Antibody variants against a DUF211 domain-containing protein

The target is a DUF211 domain-containing protein: MGILRAVLDVLIPIKGIGIDELSLVLERVRGVEGVNITVKEIDVETESILIVIEGRDIDLKEVERELLNYGGVIHSIDQVISGKKIVEIPEFLYEL

The starting antibody Fv, numbered sequentially along each chain: VH: QVQLQESGPGLVKPSETLSLTCTVSGFSDKVVMWHWVRQAPGKGLEWLGVILNDGDTLYNTPFTSRLTISVDTSKNQFSLKLSSVTAADTAVYYCARFDYGPNYHWGQGTLVTVSS VL: EIVLTQSPDFQSVTPKEKVTITCRASQSVIKSLHWYQQKPDQSPKLLIKHGSELESGIPSRFSGSGSGTDFTLTINSLEAEDAATYYCQQFQLARLTFGQGTKLEIK

Structure prediction before any mutation:
Amino acid sequence: MGILRAVLDVLIPIKGIGIDELSLVLERVRGVEGVNITVKEIDVETESILIVIEGRDIDLKEVERELLNYGGVIHSIDQVISGKKIVEIPEFLYEL
Amino acid sequence: QVQLQESGPGLVKPSETLSLTCTVSGFSDKVVMWHWVRQAPGKGLEWLGVILNDGDTLYNTPFTSRLTISVDTSKNQFSLKLSSVTAADTAVYYCARFDYGPNYHWGQGTLVTVSS
Amino acid sequence: EIVLTQSPDFQSVTPKEKVTITCRASQSVIKSLHWYQQKPDQSPKLLIKHGSELESGIPSRFSGSGSGTDFTLTINSLEAEDAATYYCQQFQLARLTFGQGTKLEIK
Repeated sequence: MGILRAVLDVLIPIKGIGIDELSLVLERVRGVEGVNITVKEIDVETESILIVIEGRDIDLKEVERELLNYGGVIHSIDQVISGKKIVEIPEFLYEL
Repeated sequence: QVQLQESGPGLVKPSETLSLTCTVSGFSDKVVMWHWVRQAPGKGLEWLGVILNDGDTLYNTPFTSRLTISVDTSKNQFSLKLSSVTAADTAVYYCARFDYGPNYHWGQGTLVTVSS
Repeated sequence: EIVLTQSPDFQSVTPKEKVTITCRASQSVIKSLHWYQQKPDQSPKLLIKHGSELESGIPSRFSGSGSGTDFTLTINSLEAEDAATYYCQQFQLARLTFGQGTKLEIK
């Protein structure tokens, strides 16, 4: 049992680590099997990124620590899936 | 203008507990990582551990049985307790924190001598 | 655990020389590596972030390069004030380790 997926809305400085290298850093966190990083918005000094992390028994505190090392701050946790398998959002809820 | 200052007894007897406090001025309510690092005379830097504002800790492996790091955000302080000390624990102890942003902020360091 | 090995341990150098210090990690740290300068009785001073980013206020004669396991700190045209001990430090997974240090002395 444990966290299988987390979707994080993160603010991070534009100058510094690229999202390609950040994804490799996060891949090393305990329990992580895959990382997807998508840029949502770019401001003058920061960018908002959406991080999807999948795996088994993911250590979200370790994820937070890694982000802090690069100036990344979790603005919100938009989705968490836990248990033995991923339970997707039913299609009818997409329209609400 | 974050400033860190270590304080505590400069002399500790063998087998007792070393206890230090790091006082932060210019503190913000940002989520930060609070570290302790030490340096024995003539030796290199040694990381002891880190704590987040919510009390989540991570200790360097040799110290897991003797080390406690705690934080009191209401007092802008974090502390170190190292139990069962020996002469090998004689060192300059530094506190350090990360602001929201990439820079370390180091204290000036305080020498703790373990002697009878 | 990640071990950082610096080379050399000690070097006696002449002002204006180019100095190169290396740091090798026992496993890849990607770009999770900083360089520090420490003078006697002082706290460590951050020089280079993330392998190659010069910290604000640090002279441009300092530079860093590398990623993964092999990192280099370079001092172009050494100044007398650069006599100090230099440390690399990795911070992957929020666990810090330091290299053993490289002491530079001016002839």

All structures and binding outcomes here are computed predictions, and none comes from an experiment.

1. Light-chain Val29, in CDR-L1, only grazes target Arg28. Change: V29W. Predicted effect on the binder's hold on the target: looser. The mutant has no reliable modelled pose, so its contacts cannot explain the loss. Val29 may serve mainly to support its loop, in a space too small for tryptophan. The starting design remains the parent, the design on which the next mutant is built.

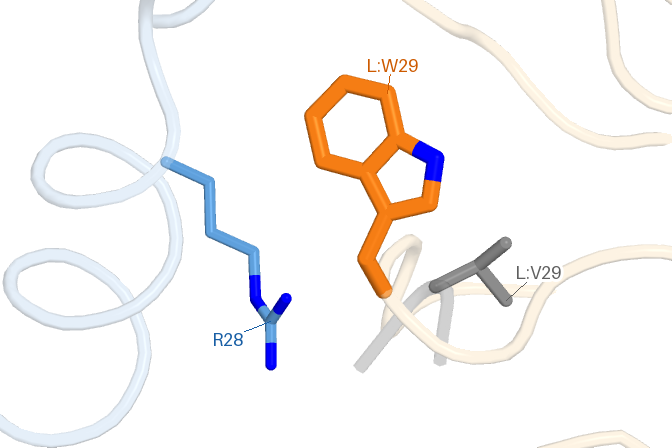
Light-chain V29W beside target Arg28, with the old side chain gray, the new one orange and the target residue blue. Throughout, dashed lines are the polar contacts of just the one model drawn; a bond that most other predictions lack is treated as absent in the text.

2. Heavy-chain Leu52, in CDR-H2, rests against target Arg65 and Leu68. The replacement L52F likely favors complex formation, and by a wide margin. Phe52 keeps only the Arg65 contact, where a flat aromatic ring may suit the long arginine side chain better than a branched leucine does. Elsewhere, heavy-chain Asp54 gains a salt bridge to target Arg65, and light-chain Ser32 and Ser67 gain hydrogen bonds to target Tyr70 and Glu21, respectively. Some contacts lapse, including the backbone hydrogen bond from light-chain Phe91 to target Asn69. This mutant becomes the parent.

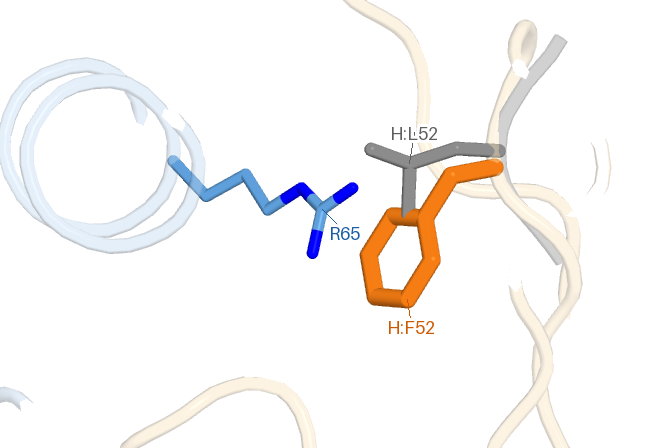
Heavy-chain L52F beside target Arg65, with the old binder laid onto the new pose.

3. Light-chain Phe91, in CDR-L3, lies against target Asn69 and Tyr70. It is the F91D mutant that is assessed here, and its predicted binding is far weaker than the parent's. No dependable pose emerges. Aspartate probably removes a broad packing surface while placing a charge where water has little access. The parent keeps Phe91.

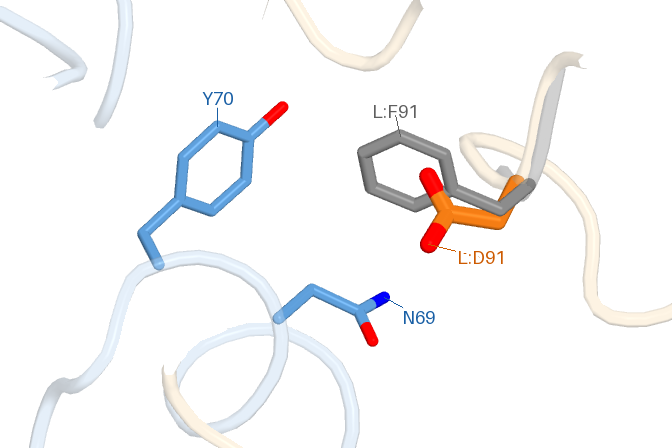
Light-chain F91D laid onto the parent's pose, with target Asn69 and Tyr70.

4. Heavy-chain Tyr100, in CDR-H3, contacts target Val73. Introduce Y100I and what you get is no real shift in predicted binding. Isoleucine meets target Leu68 instead, apparently trading one hydrophobic contact for another of similar worth. The parent is unchanged.

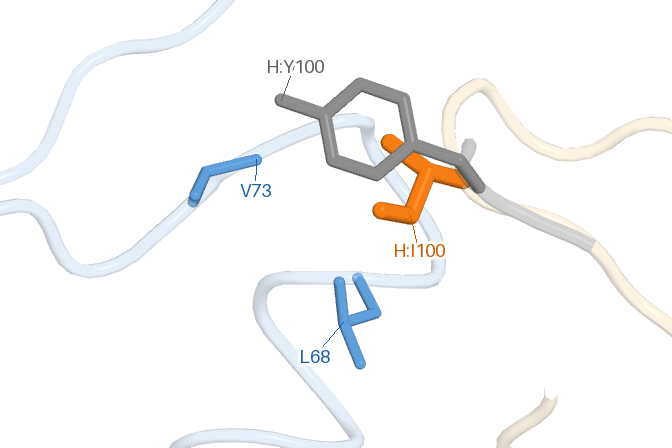
Heavy-chain Y100I with target Leu68 and Val73.

5. Heavy-chain Tyr100 touches target Val73, while light-chain Phe91 touches target Asn69 and Tyr70. Change: Y100I/F91D. Predicted effect on the binder's hold: much looser. The mutant cannot be placed on the target with confidence. Since Y100I alone is neutral and F91D alone is very damaging, the aspartate is the likely cause. The pair is not carried forward.

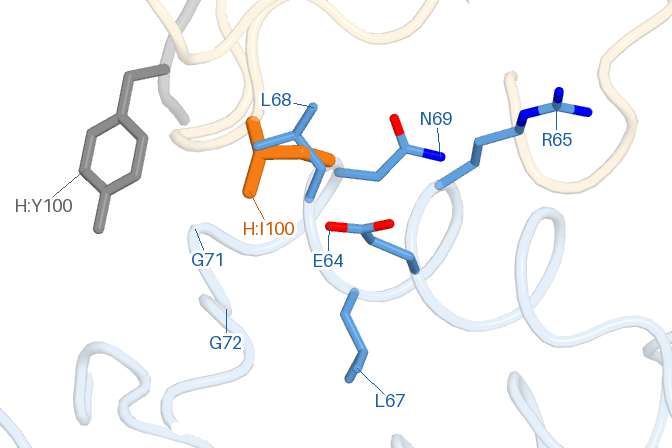
Heavy-chain Y100I in the double mutant, laid onto the parent's pose near target residues including Arg65, Leu68, Asn69 and Gly71.

6. Light-chain V29Q puts a polar side chain in place of the valine that brushes target Arg28. It likely disfavors complex formation to a large degree. The pose is uncertain, but both glutamine and tryptophan fare worse than valine, which suggests that CDR-L1 needs a compact hydrophobic residue here to hold its shape. Val29 stays.

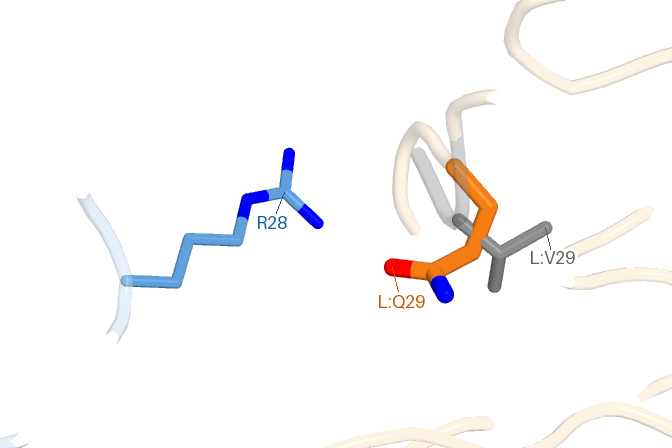
Light-chain V29Q laid onto the parent's pose, with target Arg28.

7. Light-chain F91A removes the ring that meets target Asn69 and Tyr70. This mutant's computed binding is far weaker than the parent's. There is no trustworthy pose to inspect. Alanine carries no charge, so loss of the ring, which it shares with F91D, appears sufficient to do the damage. The parent stands.

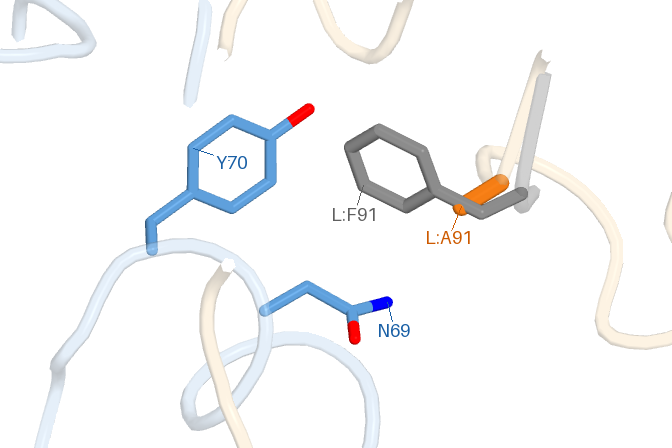
Light-chain F91A laid onto the parent's pose, with target Asn69 and Tyr70.

8. Light-chain Gln92, in CDR-L3, lies against target Arg28 and hydrogen-bonds to it. Introduce Q92H and you get a steep decline in predicted binding. Histidine retains the packing but loses the hydrogen bond. Light-chain Ile30 also loses contact with target Arg28, and light-chain Ser67 loses its bond to target Glu21. A flexible amide can probably present an acceptor to the arginine in a way the stiffer ring cannot. Gln92 is retained.

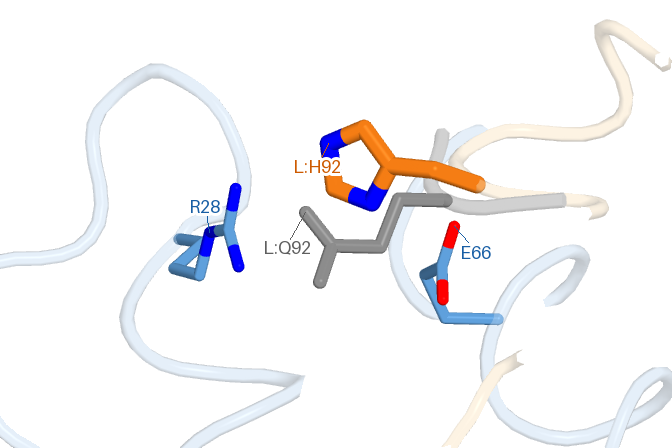
Light-chain Q92H with target Arg28 and Glu66.

9. Heavy-chain Pro102, in CDR-H3, sits against target Asn69. Change: P102L. Predicted effect on the binder's hold: neither tighter nor looser. Leucine reaches target Tyr70 as well as Asn69, but the cost of accommodating it may cancel the extra contact. The replacement is not adopted.

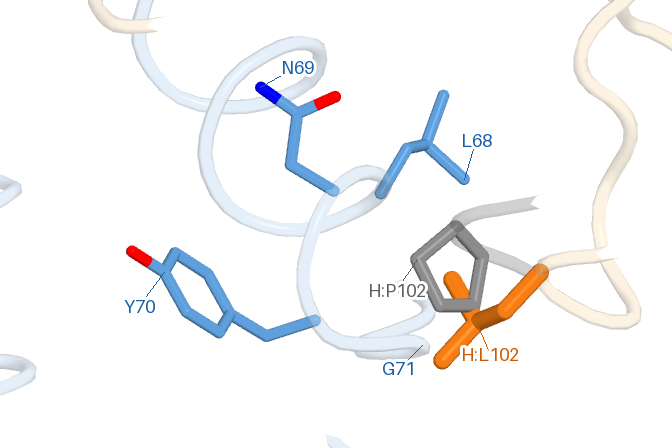
Heavy-chain P102L with target Leu68, Asn69, Tyr70 and Gly71.

10. Light-chain Lys31, in CDR-L1, contacts target Ile17 and Glu21, and light-chain Phe91 contacts target Asn69 and Tyr70. K31M/F91Y likely disfavors complex formation strongly. The modelled pose is unreliable. Methionine removes a positive charge beside a glutamate, and tyrosine adds a hydroxyl where there may be no room. Neither is tested alone, so either or both could be responsible. The parent is kept.

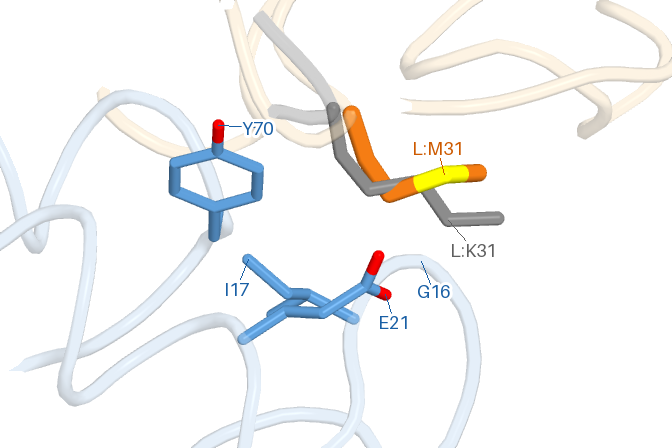
Light-chain K31M in the double mutant, laid onto the parent's pose with target Gly16, Ile17, Glu21 and Tyr70.

11. In CDR-H3, heavy-chain Phe98 scarcely reaches target Asn69, and heavy-chain Tyr100 contacts target Val73. It is F98Q/Y100I that is assessed here, and its predicted binding is stronger than the parent's. Gln98 hydrogen-bonds to target Asn69, and Ile100 settles against target Leu68 and Gly71. Heavy-chain Gly101 gains a backbone-to-backbone hydrogen bond with target Leu68, although heavy-chain Asp56 loses its salt bridges to target Lys61 and Arg65. Because Y100I alone is neutral, the gain probably depends on the glutamine pairing its amide with the asparagine, perhaps with help from the isoleucine. Both replacements enter the parent.

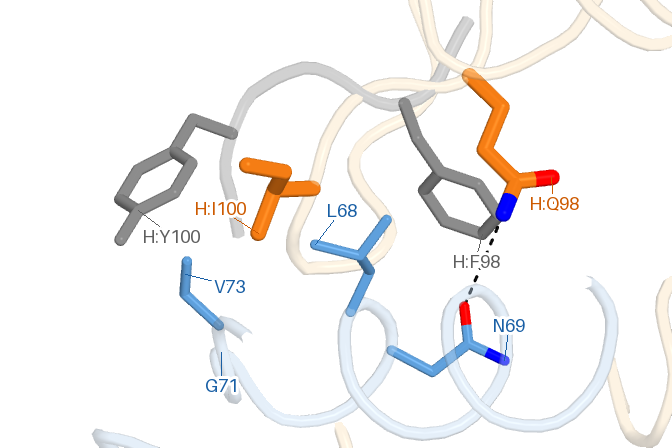
Heavy-chain F98Q/Y100I with target Leu68, Asn69, Gly71 and Val73.

12. Heavy-chain Phe52 lies against target Arg65. Introduce F52N and the result is a large decline in predicted binding. Asparagine hardly reaches the arginine, and a restored salt bridge from heavy-chain Asp56 to target Lys61 does not compensate. Phenylalanine outperforms both leucine and asparagine, which points to the value of a broad aromatic face. Phe52 stays.

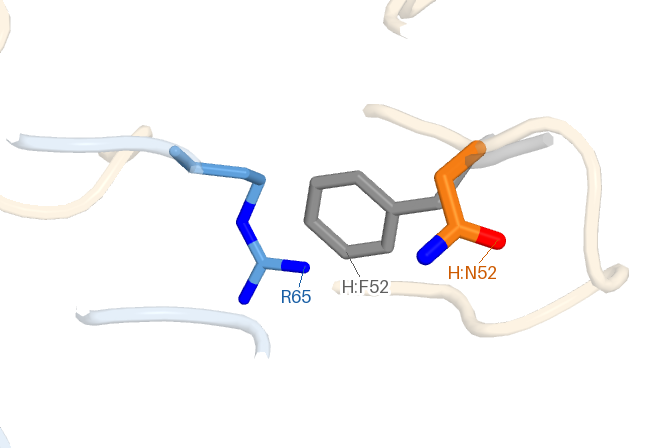
Heavy-chain F52N with target Arg65.

13. Heavy-chain Pro102 still contacts target Asn69. Change: P102A. Predicted effect on the binder's hold: tighter. Alanine preserves that contact, while heavy-chain Val32 now meets target Leu68 and heavy-chain Asp56 regains its salt bridge to target Lys61. A small residue free of proline's backbone constraint may let the heavy-chain loops settle more comfortably. This mutant becomes the parent.

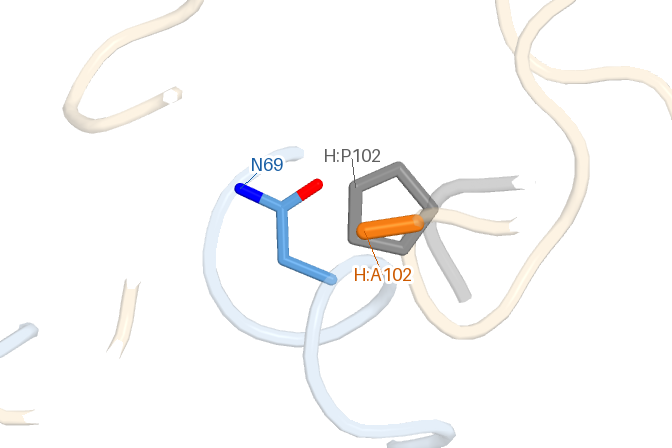
Heavy-chain P102A with target Asn69.

14. The backbone of heavy-chain Gly101, in CDR-H3, hydrogen-bonds to that of target Leu68. G101R likely disfavors complex formation. Arginine finds no stable partner, and the pose shifts. Heavy-chain Met33, Ile100 and Ala102 lose their contacts with target Arg65, Leu68 and Asn69, respectively, though heavy-chain Asp56 and Leu58 pick up contacts with target Arg65. Glycine probably permits a close backbone approach that a side chain obstructs. The parent is unchanged.

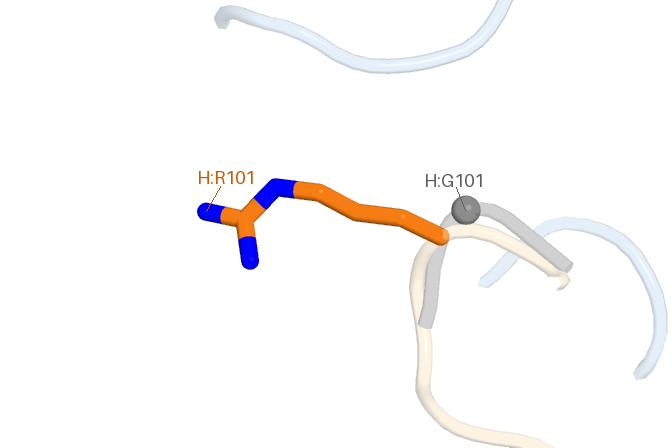
Heavy-chain G101R, with the old binder laid onto the new pose.

15. Heavy-chain G101Q puts an uncharged side chain on the same glycine that bonds to target Leu68. This mutant's modelled binding is weaker than the parent's. Glutamine merely skims target Lys15, the pose shifts, and the same packing contacts are lost as with arginine. Heavy-chain Met33 moves onto target Leu68 and Asn69, while heavy-chain Asp54 comes near the like charge of target Glu64. The shared problem therefore seems to be bulk or backbone geometry rather than arginine's charge. Gly101 stays.

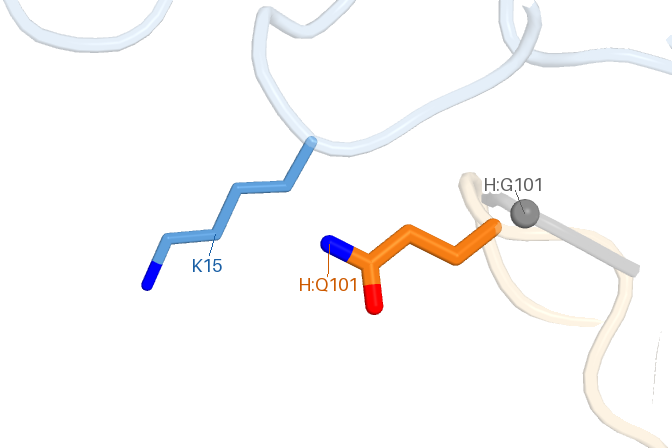
Heavy-chain G101Q with target Lys15, the old binder laid onto the new pose.

16. Heavy-chain Ala102 touches target Asn69. Introduce A102L and what you get is a sharp decline in predicted binding. Leucine keeps that contact, heavy-chain Asp54 and Asp56 gain salt bridges to target Arg65, and light-chain Phe91 gains contact with target Tyr70, so the contacts do not explain the result. Leucine only matches proline in an earlier parent, and alanine outperforms each, suggesting that a small side chain suits this loop. Ala102 is retained.

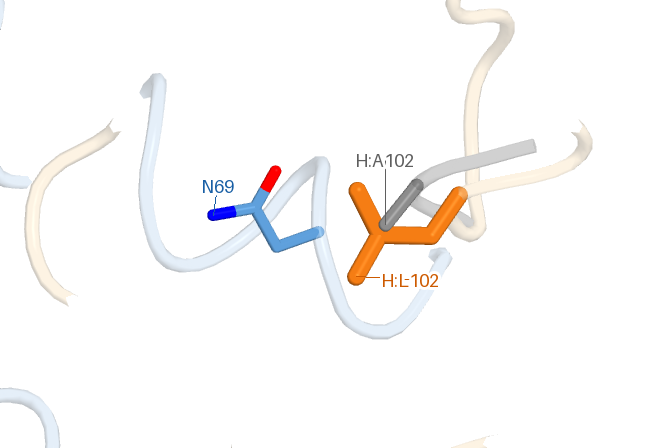
Heavy-chain A102L with target Asn69.

The best design is mutant 13, which carries heavy-chain L52F/F98Q/Y100I/P102A and is predicted to bind far better than the start: VH: QVQLQESGPGLVKPSETLSLTCTVSGFSDKVVMWHWVRQAPGKGLEWLGVIFNDGDTLYNTPFTSRLTISVDTSKNQFSLKLSSVTAADTAVYYCARQDIGANYHWGQGTLVTVSS VL: EIVLTQSPDFQSVTPKEKVTITCRASQSVIKSLHWYQQKPDQSPKLLIKHGSELESGIPSRFSGSGSGTDFTLTINSLEAEDAATYYCQQFQLARLTFGQGTKLEIK

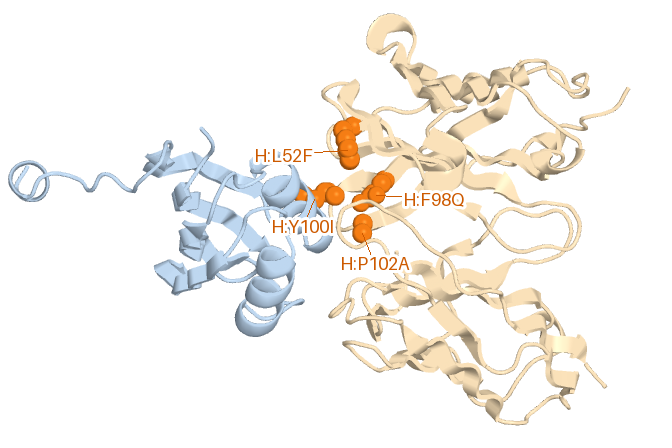
The whole final complex, with the target pale blue, the binder pale orange and the side chains that differ from the start as orange spheres.

The predictions favor a binder that covers two helical stretches of the target, Lys61 to Tyr70 and Glu21 to Arg28. On the heavy-chain side, they favor aromatic Phe52 against target Arg65, with acidic Asp54 and Asp56 beside target Lys61. In CDR-H3, they favor the amide of Gln98 facing target Asn69, Gly101 bonding to the backbone of target Leu68, and a small Ala102. Heavy-chain Ile100 supplies hydrophobic packing, though it brings no gain by itself.

On the light-chain side, they favor keeping the Phe91 ring against target Asn69, a compact Val29, and Gln92, although its bond to target Arg28 is not evident in the final model. Light-chain Ile30 and Leu93 provide nonpolar packing around target Arg28, light-chain Lys31 pairs with target Glu21, and light-chain Ser32 and His50 engage target Tyr70.

The predictions argue against removing the ring at heavy-chain 52 or light-chain 91, and against larger side chains at light-chain 29 or heavy-chain 101 and 102, even where the model shows added contacts.